# Substitutions in a minibinder against DNA polymerase III subunit epsilon

The target is DNA polymerase III subunit epsilon from Bacteroidota, a member of the family of bacterial proofreading exonucleases. Its site combines exposed hydrophobic side chains on a helix with polar loops and several basic residues. All structures and outcomes here are computed predictions, and none comes from an experiment.

Target sequence, possibly a single domain: MLFPYFYRKSQTDLYTIIDIETTGQSYKDGKITEIAAYRHNGIEVVDSFTSLINPECHIPYFITELTGISNEMVASAPRFYEVAKRLVEITAGTIFVAHNVSFDYKFIQEEFKRLGYEYKRKTMCTVKLSRKYLPGHPSYSLGRICDDLNIGIDGRHRASGDALATVKLFELILHKHINGTPNGDARQPKLF

Starting minibinder, 64 residues: QFSEELRQRILRLIEQAAADGTLPEFKAQMDRAGIGDPDDDADTSDYGLLFRLFRSLFDGFVAQ

Structure prediction before any mutation:
């Protein structure tokens, strides 16, 4: 039996927290090697998707040292087009959230562009949000801000570990946002 | 943020490439993969920070 009180919270905005791993820095030359996505209703994660991706190109050895993702690991992984529908579905109707969001968003947009598809979502960047709602930290890189906040996740530098760390960071930011609306958007104030 | 362990692994890779006579190939691979979007915030990007660290350690190794 579901309690009616939980039903009243269904009006919360929807988010998808995303982290990717790649073959390099540039979305124009690089390819995605791993995706983690966590769909979030403002209270908890309600869906997830993680996959290695076959980039169909060489992964430089020092990228493998950072991420632990090797050419051998991705050789049997799905190619991007094989997971594209799932990624569209899990991000549908949500705000695309990432730490340094332009990196992840541009890479995903470029992968969709190569398939002839225009991928477009509203975005939020947890670097920018952390500077606003969690001021006073010497660094806002994911590792440093998470250390300062005592957020520890196994599998750092893999998409699922970094995405889960970003989820925890985002939940702190959501708490601050709900209690004090940034930029004064009062058109639809929160019930809590 | 990068651990001291990662820093030591990078140094070991550079030393191995030097010992194997493949240092020019290693540098070329590093330089190509490290080409980034000039509008990206390198100070908060794991990849931006990684390639900055690589270049610093590589330059220090070669200067010896």
């Amino acid at each position: 039996m579901l309690f009616p009180y939980f039903y009243r919270k269904s009006q919360t905005d929807l988010y998808t927290i995303i982290d990717i791993e790649t073959t390099g820095q540039s979305y124009k030359d690089g390819k995605i090697t791993e995706i983690a996505a966590y769909r979030h209703n403002g209270i908890e994660v309600v869906d997830s998707f993680t996959s290695l991706i076959n980039p169909e190109c060489h992964i430089p050895y020092f990228i493998t040292e950072l991420t632990g993702i090797s050419n051998e690991m991705v050789a049997s992984a799905p190619r991007f087009y094989e997971v594209a529908k799932r990624l569209v579905e899990i991000t549908a109707g949500t705000i695309f959230v990432a730490h340094n969001v332009s990196f992840d968003y541009k890479f995903i947009q470029e992968e969709f562009k190569r398939l002839g598809y225009e991928y477009k979502r509203k975005t939020m960047c947890t670097v920018k949000l952390s500077r606003k709602y969690l001021p006073g930290h010497p660094s806002y890189s994911l590792g440093r801000i998470c250390d300062d906040l005592n957020i520890g996740i196994d599998g750092r530098h893999r998409a699922s570990g970094d995405a889960l760390a970003t989820v925890k960071l985002f939940e702190l930011i959501l708490h601050k946002h709900i209690n004090g609306t940034p930029n004064g958007d009062a058109r639809q104030p929160k019930l809590f | 943020q990068f651990s001291e362990e990662l820093r030591q692994r990078i140094l070991r890779l550079i030393e191995q490439a030097a010992a194997d006579g493949t240092l020019p190939e290693f540098k070329a691979q590093m330089d190509r993969a490290g080409i980034g979007d000039p509008d990206d915030d390198a100070d908060t990007s794991d990849y931006g920070l990684l390639f900055r660290l690589f270049r610093s350690l590589f330059d220090g190794f070669v200067a010896q």

At the start, binder M30, L50, F51 and F54, on helices 2 and 3, cover a hydrophobic patch formed by target F62, I63 and L66. The acidic loop between those helices pairs with target K106 and R131, while R9 on binder helix 1 pairs with target E65. Each trial makes one substitution in the working design, the best variant so far.

## Trial 1: Q29Y

Q29Y reduces predicted binding. The glutamine, on helix 2, only grazes target H58, P60 and F62. With tyrosine the binder cannot be placed reliably, so there are no new contacts to explain the loss.

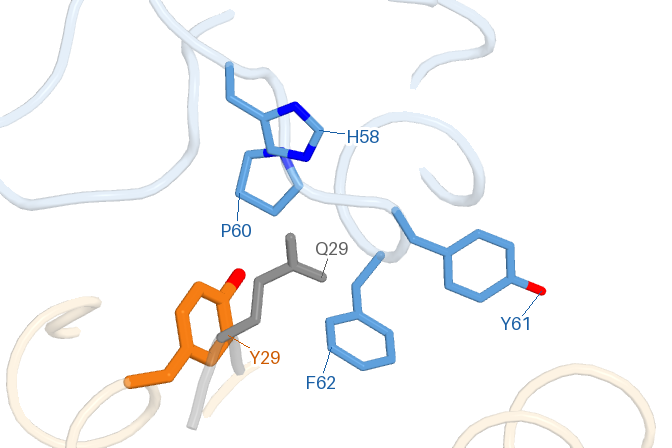
Q29Y is shown with the old side chain in gray, the new one in orange, and target H58, P60, Y61 and F62 in blue. Here and below, any dashes link polar atoms that lie close in one sampled model; the description keeps to bonds found in a majority of the models.

## Trial 2: Q29K

Q29K is also computed to be unfavorable. It brings a positive charge to the rim of the hydrophobic patch, and the binder's placement is again uncertain. A modest, neutral side chain may suit this rim better than a ring or a charge.

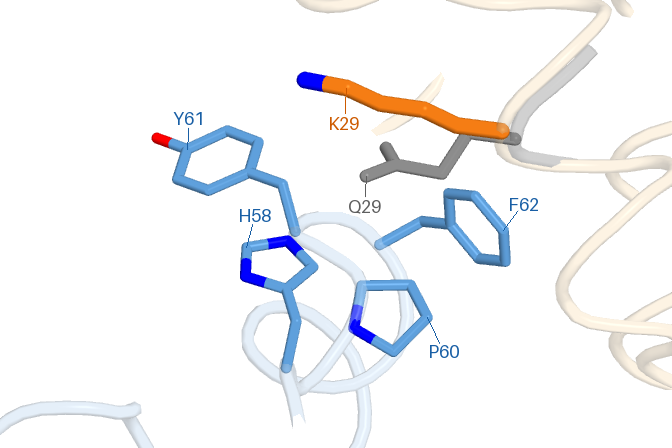
Q29K, overlaid on the earlier pose, appears beside target H58, P60, Y61 and F62.

## Trial 3: I10L

I10L brings a large predicted gain and enters the working design. Isoleucine at this helix 1 position makes no lasting contact, whereas leucine rests against target F62 and E65. Binder L13 also reaches target F62, and binder D40 gains a hydrogen bond to the backbone of target F103. Leucine branches farther from the backbone, which probably fits both the helix and the patch better.

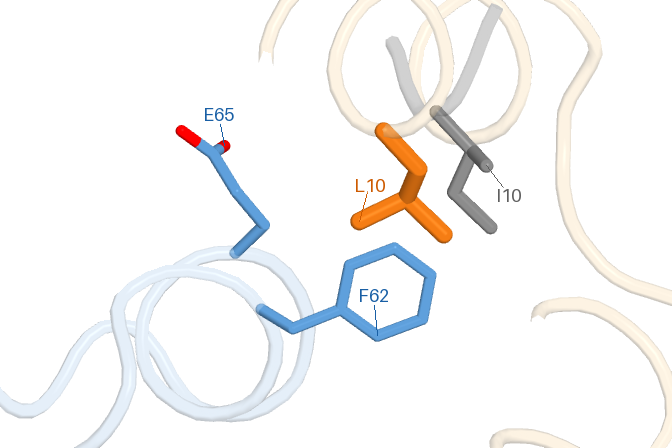
I10L is shown with target F62 and E65.

## Trial 4: L6I

With L6I, the design is less likely to bind, by the model. Leucine, on helix 1, lies against target E65, while isoleucine only skims E65, L66 and H157. Moving the branch toward the backbone seems to loosen the packing, and L6 stays.

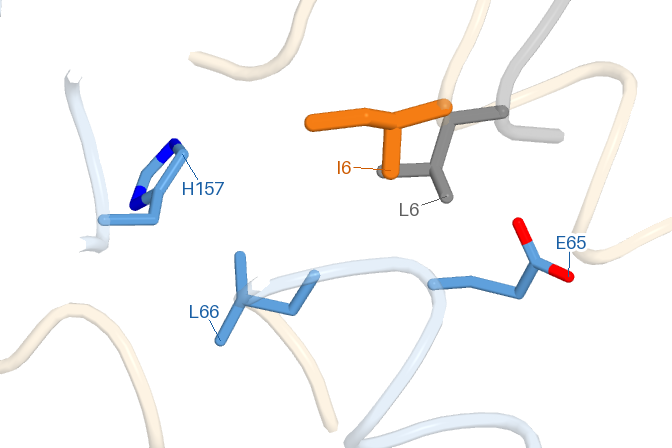
L6I is shown with target E65, L66 and H157.

## Trial 5: L10M

L10M is a large predicted loss. Leucine's packing against target F62 and E65 gives way to a complex with no dependable arrangement. Since both isoleucine and methionine fare worse, this position appears to need leucine's shape as well as its hydrophobicity.

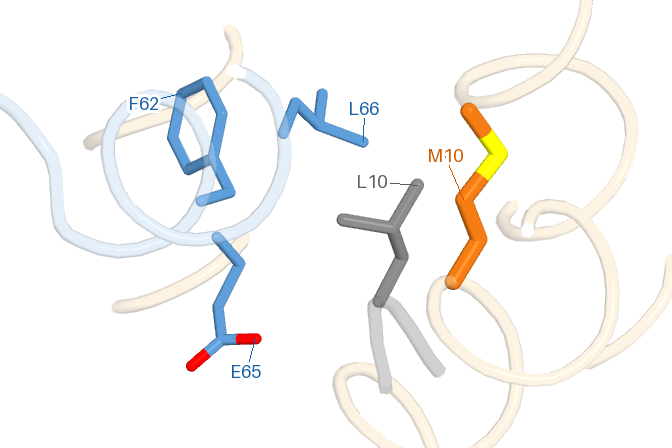
L10M appears beside target F62, E65 and L66.

## Trial 6: D40N

Predicted binding is greatly reduced by D40N. The loop aspartate hydrogen-bonds to target S102 and the backbone of F103, and also leans on F103. The variant has no reliable placement. Asparagine is similar in size and can still form hydrogen bonds, so the contacts leave so large a loss unexplained.

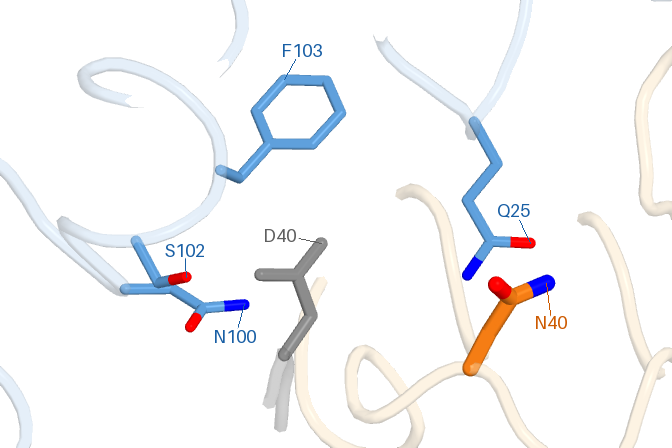
D40N, overlaid on the earlier pose, appears with target Q25, N100, S102 and F103.

## Trial 7: F54L

F54L is computed to be strongly favorable and is carried forward. Both side chains meet target F62 from helix 3. With leucine, binder Q29 also reaches F62 and binder R9 hydrogen-bonds to the backbone of target E65, although binder D41 loses its backbone hydrogen bond to target N100. The smaller side chain may let the helices settle more closely around F62.

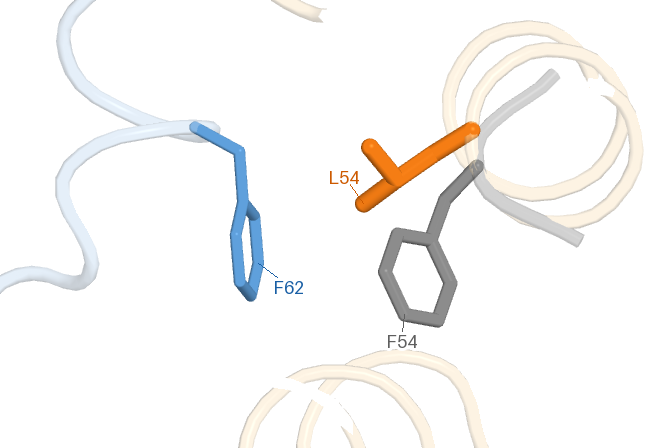
F54L is shown with target F62.

## Trial 8: G48L

G48L gives a predicted loss. The helix 3 glycine brushes target Q25, and leucine finds no stable contact. Binder A33 loses its backbone hydrogen bond with Q25, binder F51 shifts from Q25 to target G24, and binder F2 leaves target H157. Added bulk probably disturbs the fit against the Q25 loop.

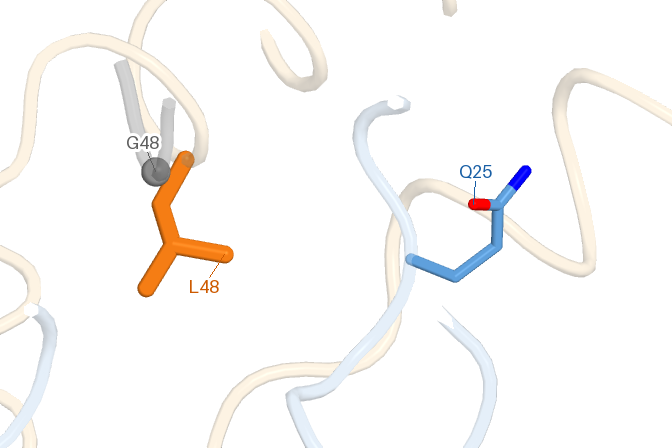
G48L appears beside target Q25.

## Trial 9: F2M

F2M leaves predicted binding essentially unchanged, so F2 stays. Near the binder's N-terminus, phenylalanine touches target L66 and H157, while methionine keeps only L66. The H157 contact appears to add little by itself.

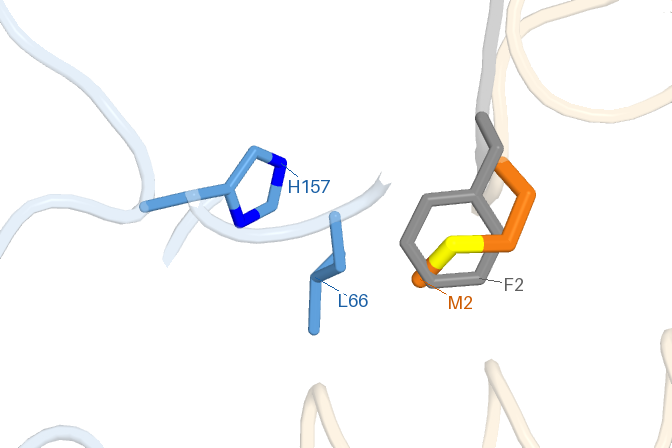
F2M is shown with target L66 and H157.

## Trial 10: L54P

L54P makes the design far less likely to bind, by the model. Leucine sits against target F62, but the proline variant yields no trustworthy complex. Proline lacks the backbone amide hydrogen that a helix relies on, so it probably distorts helix 3.

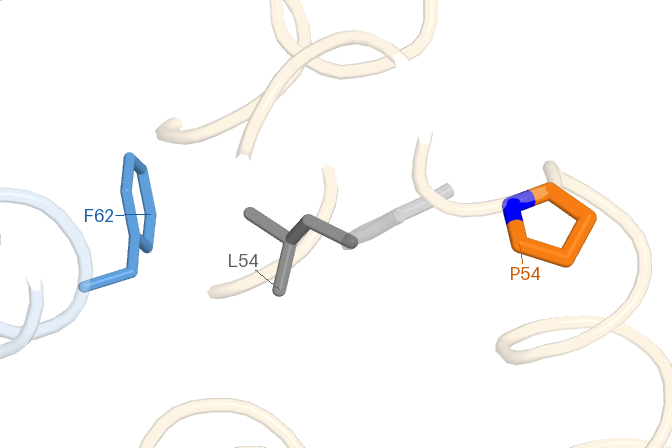
L54P, overlaid on the earlier pose, appears beside target F62.

## Trial 11: L50F

L50F improves predicted binding and joins I10L and F54L in the working design. From helix 3, leucine reaches only target L66, whereas phenylalanine spans F62 and L66. Elsewhere, binder D39 gains packing against target K106, and binder D46 loses a hydrogen bond to target H157. Fuller coverage of the hydrophobic patch plausibly accounts for the gain.

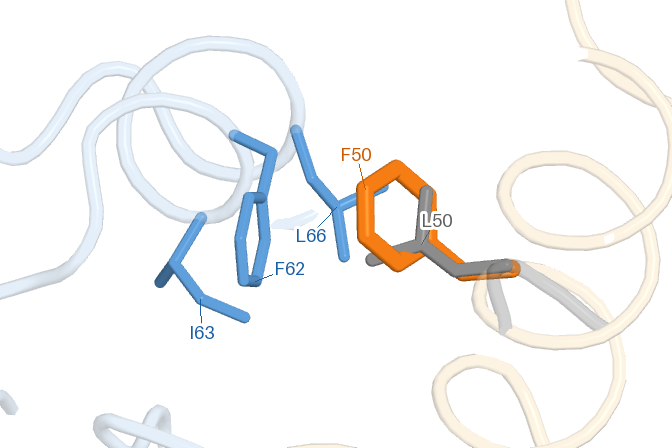
L50F is shown with target F62, I63 and L66.

## Trial 12: D39L

D39L is computed to be roughly neutral and is not kept. The loop aspartate forms a salt bridge with target K106, which leucine hardly reaches. That bridge seems dispensable, perhaps because binder D37 also pairs with K106.

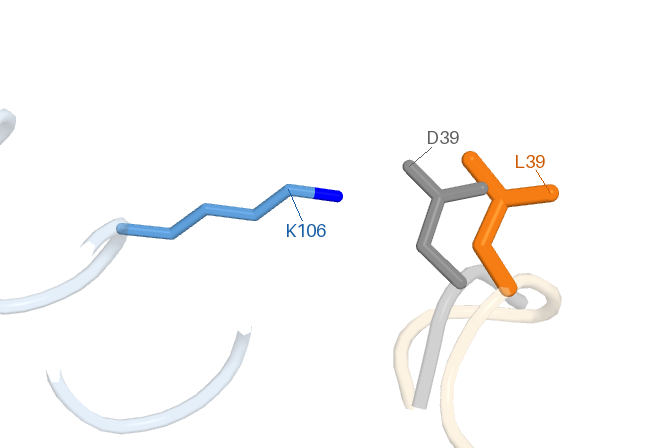
D39L appears beside target K106.

## Trial 13: S45G

Predicted binding is about the same with S45G, and serine stays. Either residue makes only glancing contact with target N100, suggesting that this loop side chain contributes little.

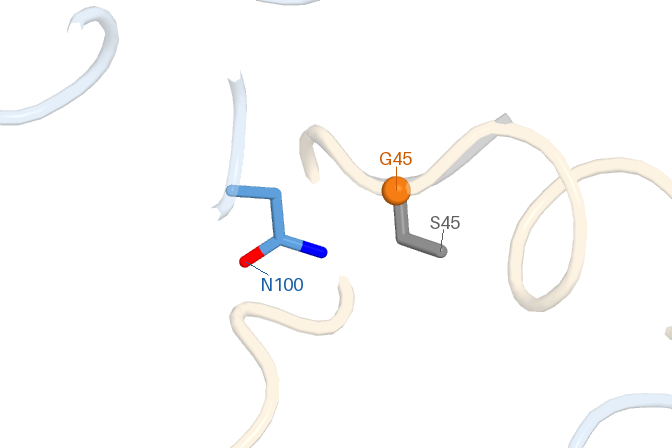
S45G is shown with target N100.

## Trial 14: R32L

R32L yields no clear predicted gain or loss, so R32 remains. On helix 2, arginine only brushes target D29, while leucine packs against it. A nonpolar group offers a carboxylate little, which may be why the closer contact goes unrewarded.

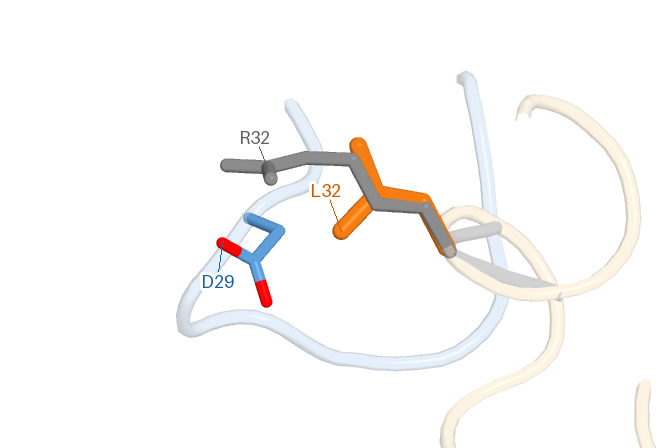
R32L appears beside target D29.

## Trial 15: D40V

With D40V, the design is about as likely to bind, by the model, and D40 stays. Valine keeps the packing against target F103 but loses the hydrogen bond to S102. A backbone hydrogen bond to target N100 passes from binder T44 to D41. Neither the charge nor the S102 bond seems essential here, so charge alone is a poor explanation for D40N, although that trial uses an earlier working design.

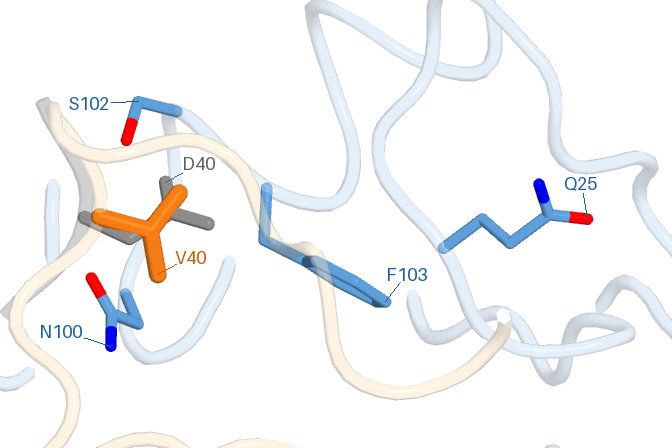
D40V is shown with target Q25, N100, S102 and F103.

## Trial 16: F50W

F50W is computed to be strongly unfavorable. Phenylalanine bridges target F62 and L66, whereas tryptophan gives up F62 and lies against L66 and H157. Binder F2 loses both of those partners, and binder L6 loses target E65. The larger ring appears to displace the binder's N-terminal end, a cost that new contacts elsewhere do not offset.

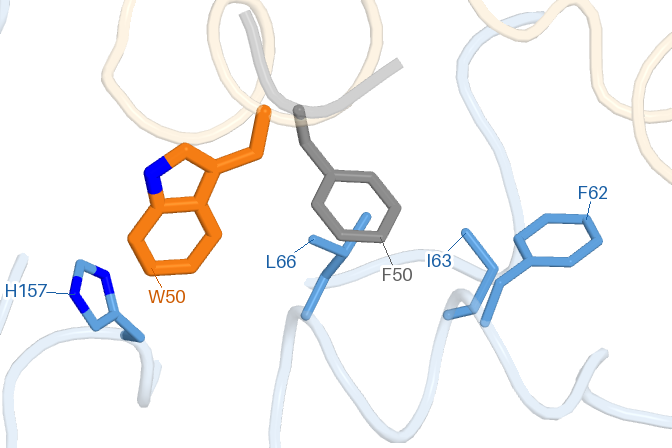
F50W appears with target F62, I63, L66 and H157.

## Trial 17: Q29K

Q29K, now made in the updated working design, again reduces predicted binding. Lysine touches target F62 as glutamine does, but binder A33 loses its backbone hydrogen bond with target Q25, and binder F51 moves from Q25 to target G24. The same shifts accompany G48L, suggesting that the fit against this target loop matters.

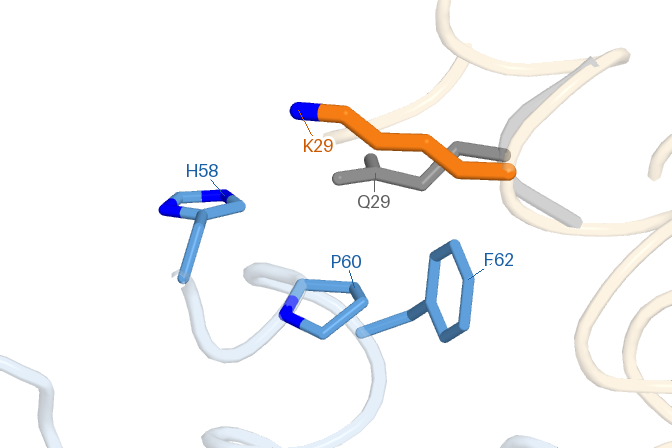
Q29K is shown with target H58, P60 and F62.

## The design with I10L, L50F and F54L

The best design overall carries I10L, L50F and F54L. It shows a large predicted gain over the start, and its interface is modelled with confidence.

Final sequence: QFSEELRQRLLRLIEQAAADGTLPEFKAQMDRAGIGDPDDDADTSDYGLFFRLLRSLFDGFVAQ

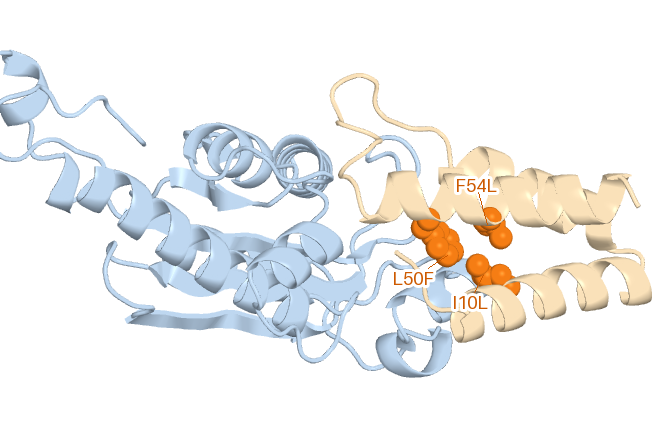
The whole final complex is shown with the target in pale blue, the binder in pale orange, and the side chains changed by I10L, L50F and F54L as orange spheres.

## What this target wants from a binder

The predictions favor closely fitted hydrophobic packing around target F62 and L66, supplied by binder L6, L10, L13, F26, M30, F50, F51 and L54. Among the residues tried, they prefer leucine at 6, 10 and 54, phenylalanine at 50, glutamine at 29 and glycine at 48.

Polar contacts surround this core. Binder R9 pairs with target E65, binder Y47 hydrogen-bonds to target E21 and T22, and binder A33 and T44 do so to target Q25 and N100, respectively. Binder aspartates 37, 41 and 46 meet target K106, R131 and R156. None of these binder positions is varied, so their individual worth is untested. Positions 2, 32, 39 and 45 tolerate the substitutions tried, and 40 accepts valine.

The predictions disfavor isoleucine at 6 or 10, methionine at 10, tyrosine or lysine at 29, asparagine at 40 and proline at 54. They also weigh against excess bulk on helix 3, whether leucine at 48, tryptophan at 50 or phenylalanine at 54.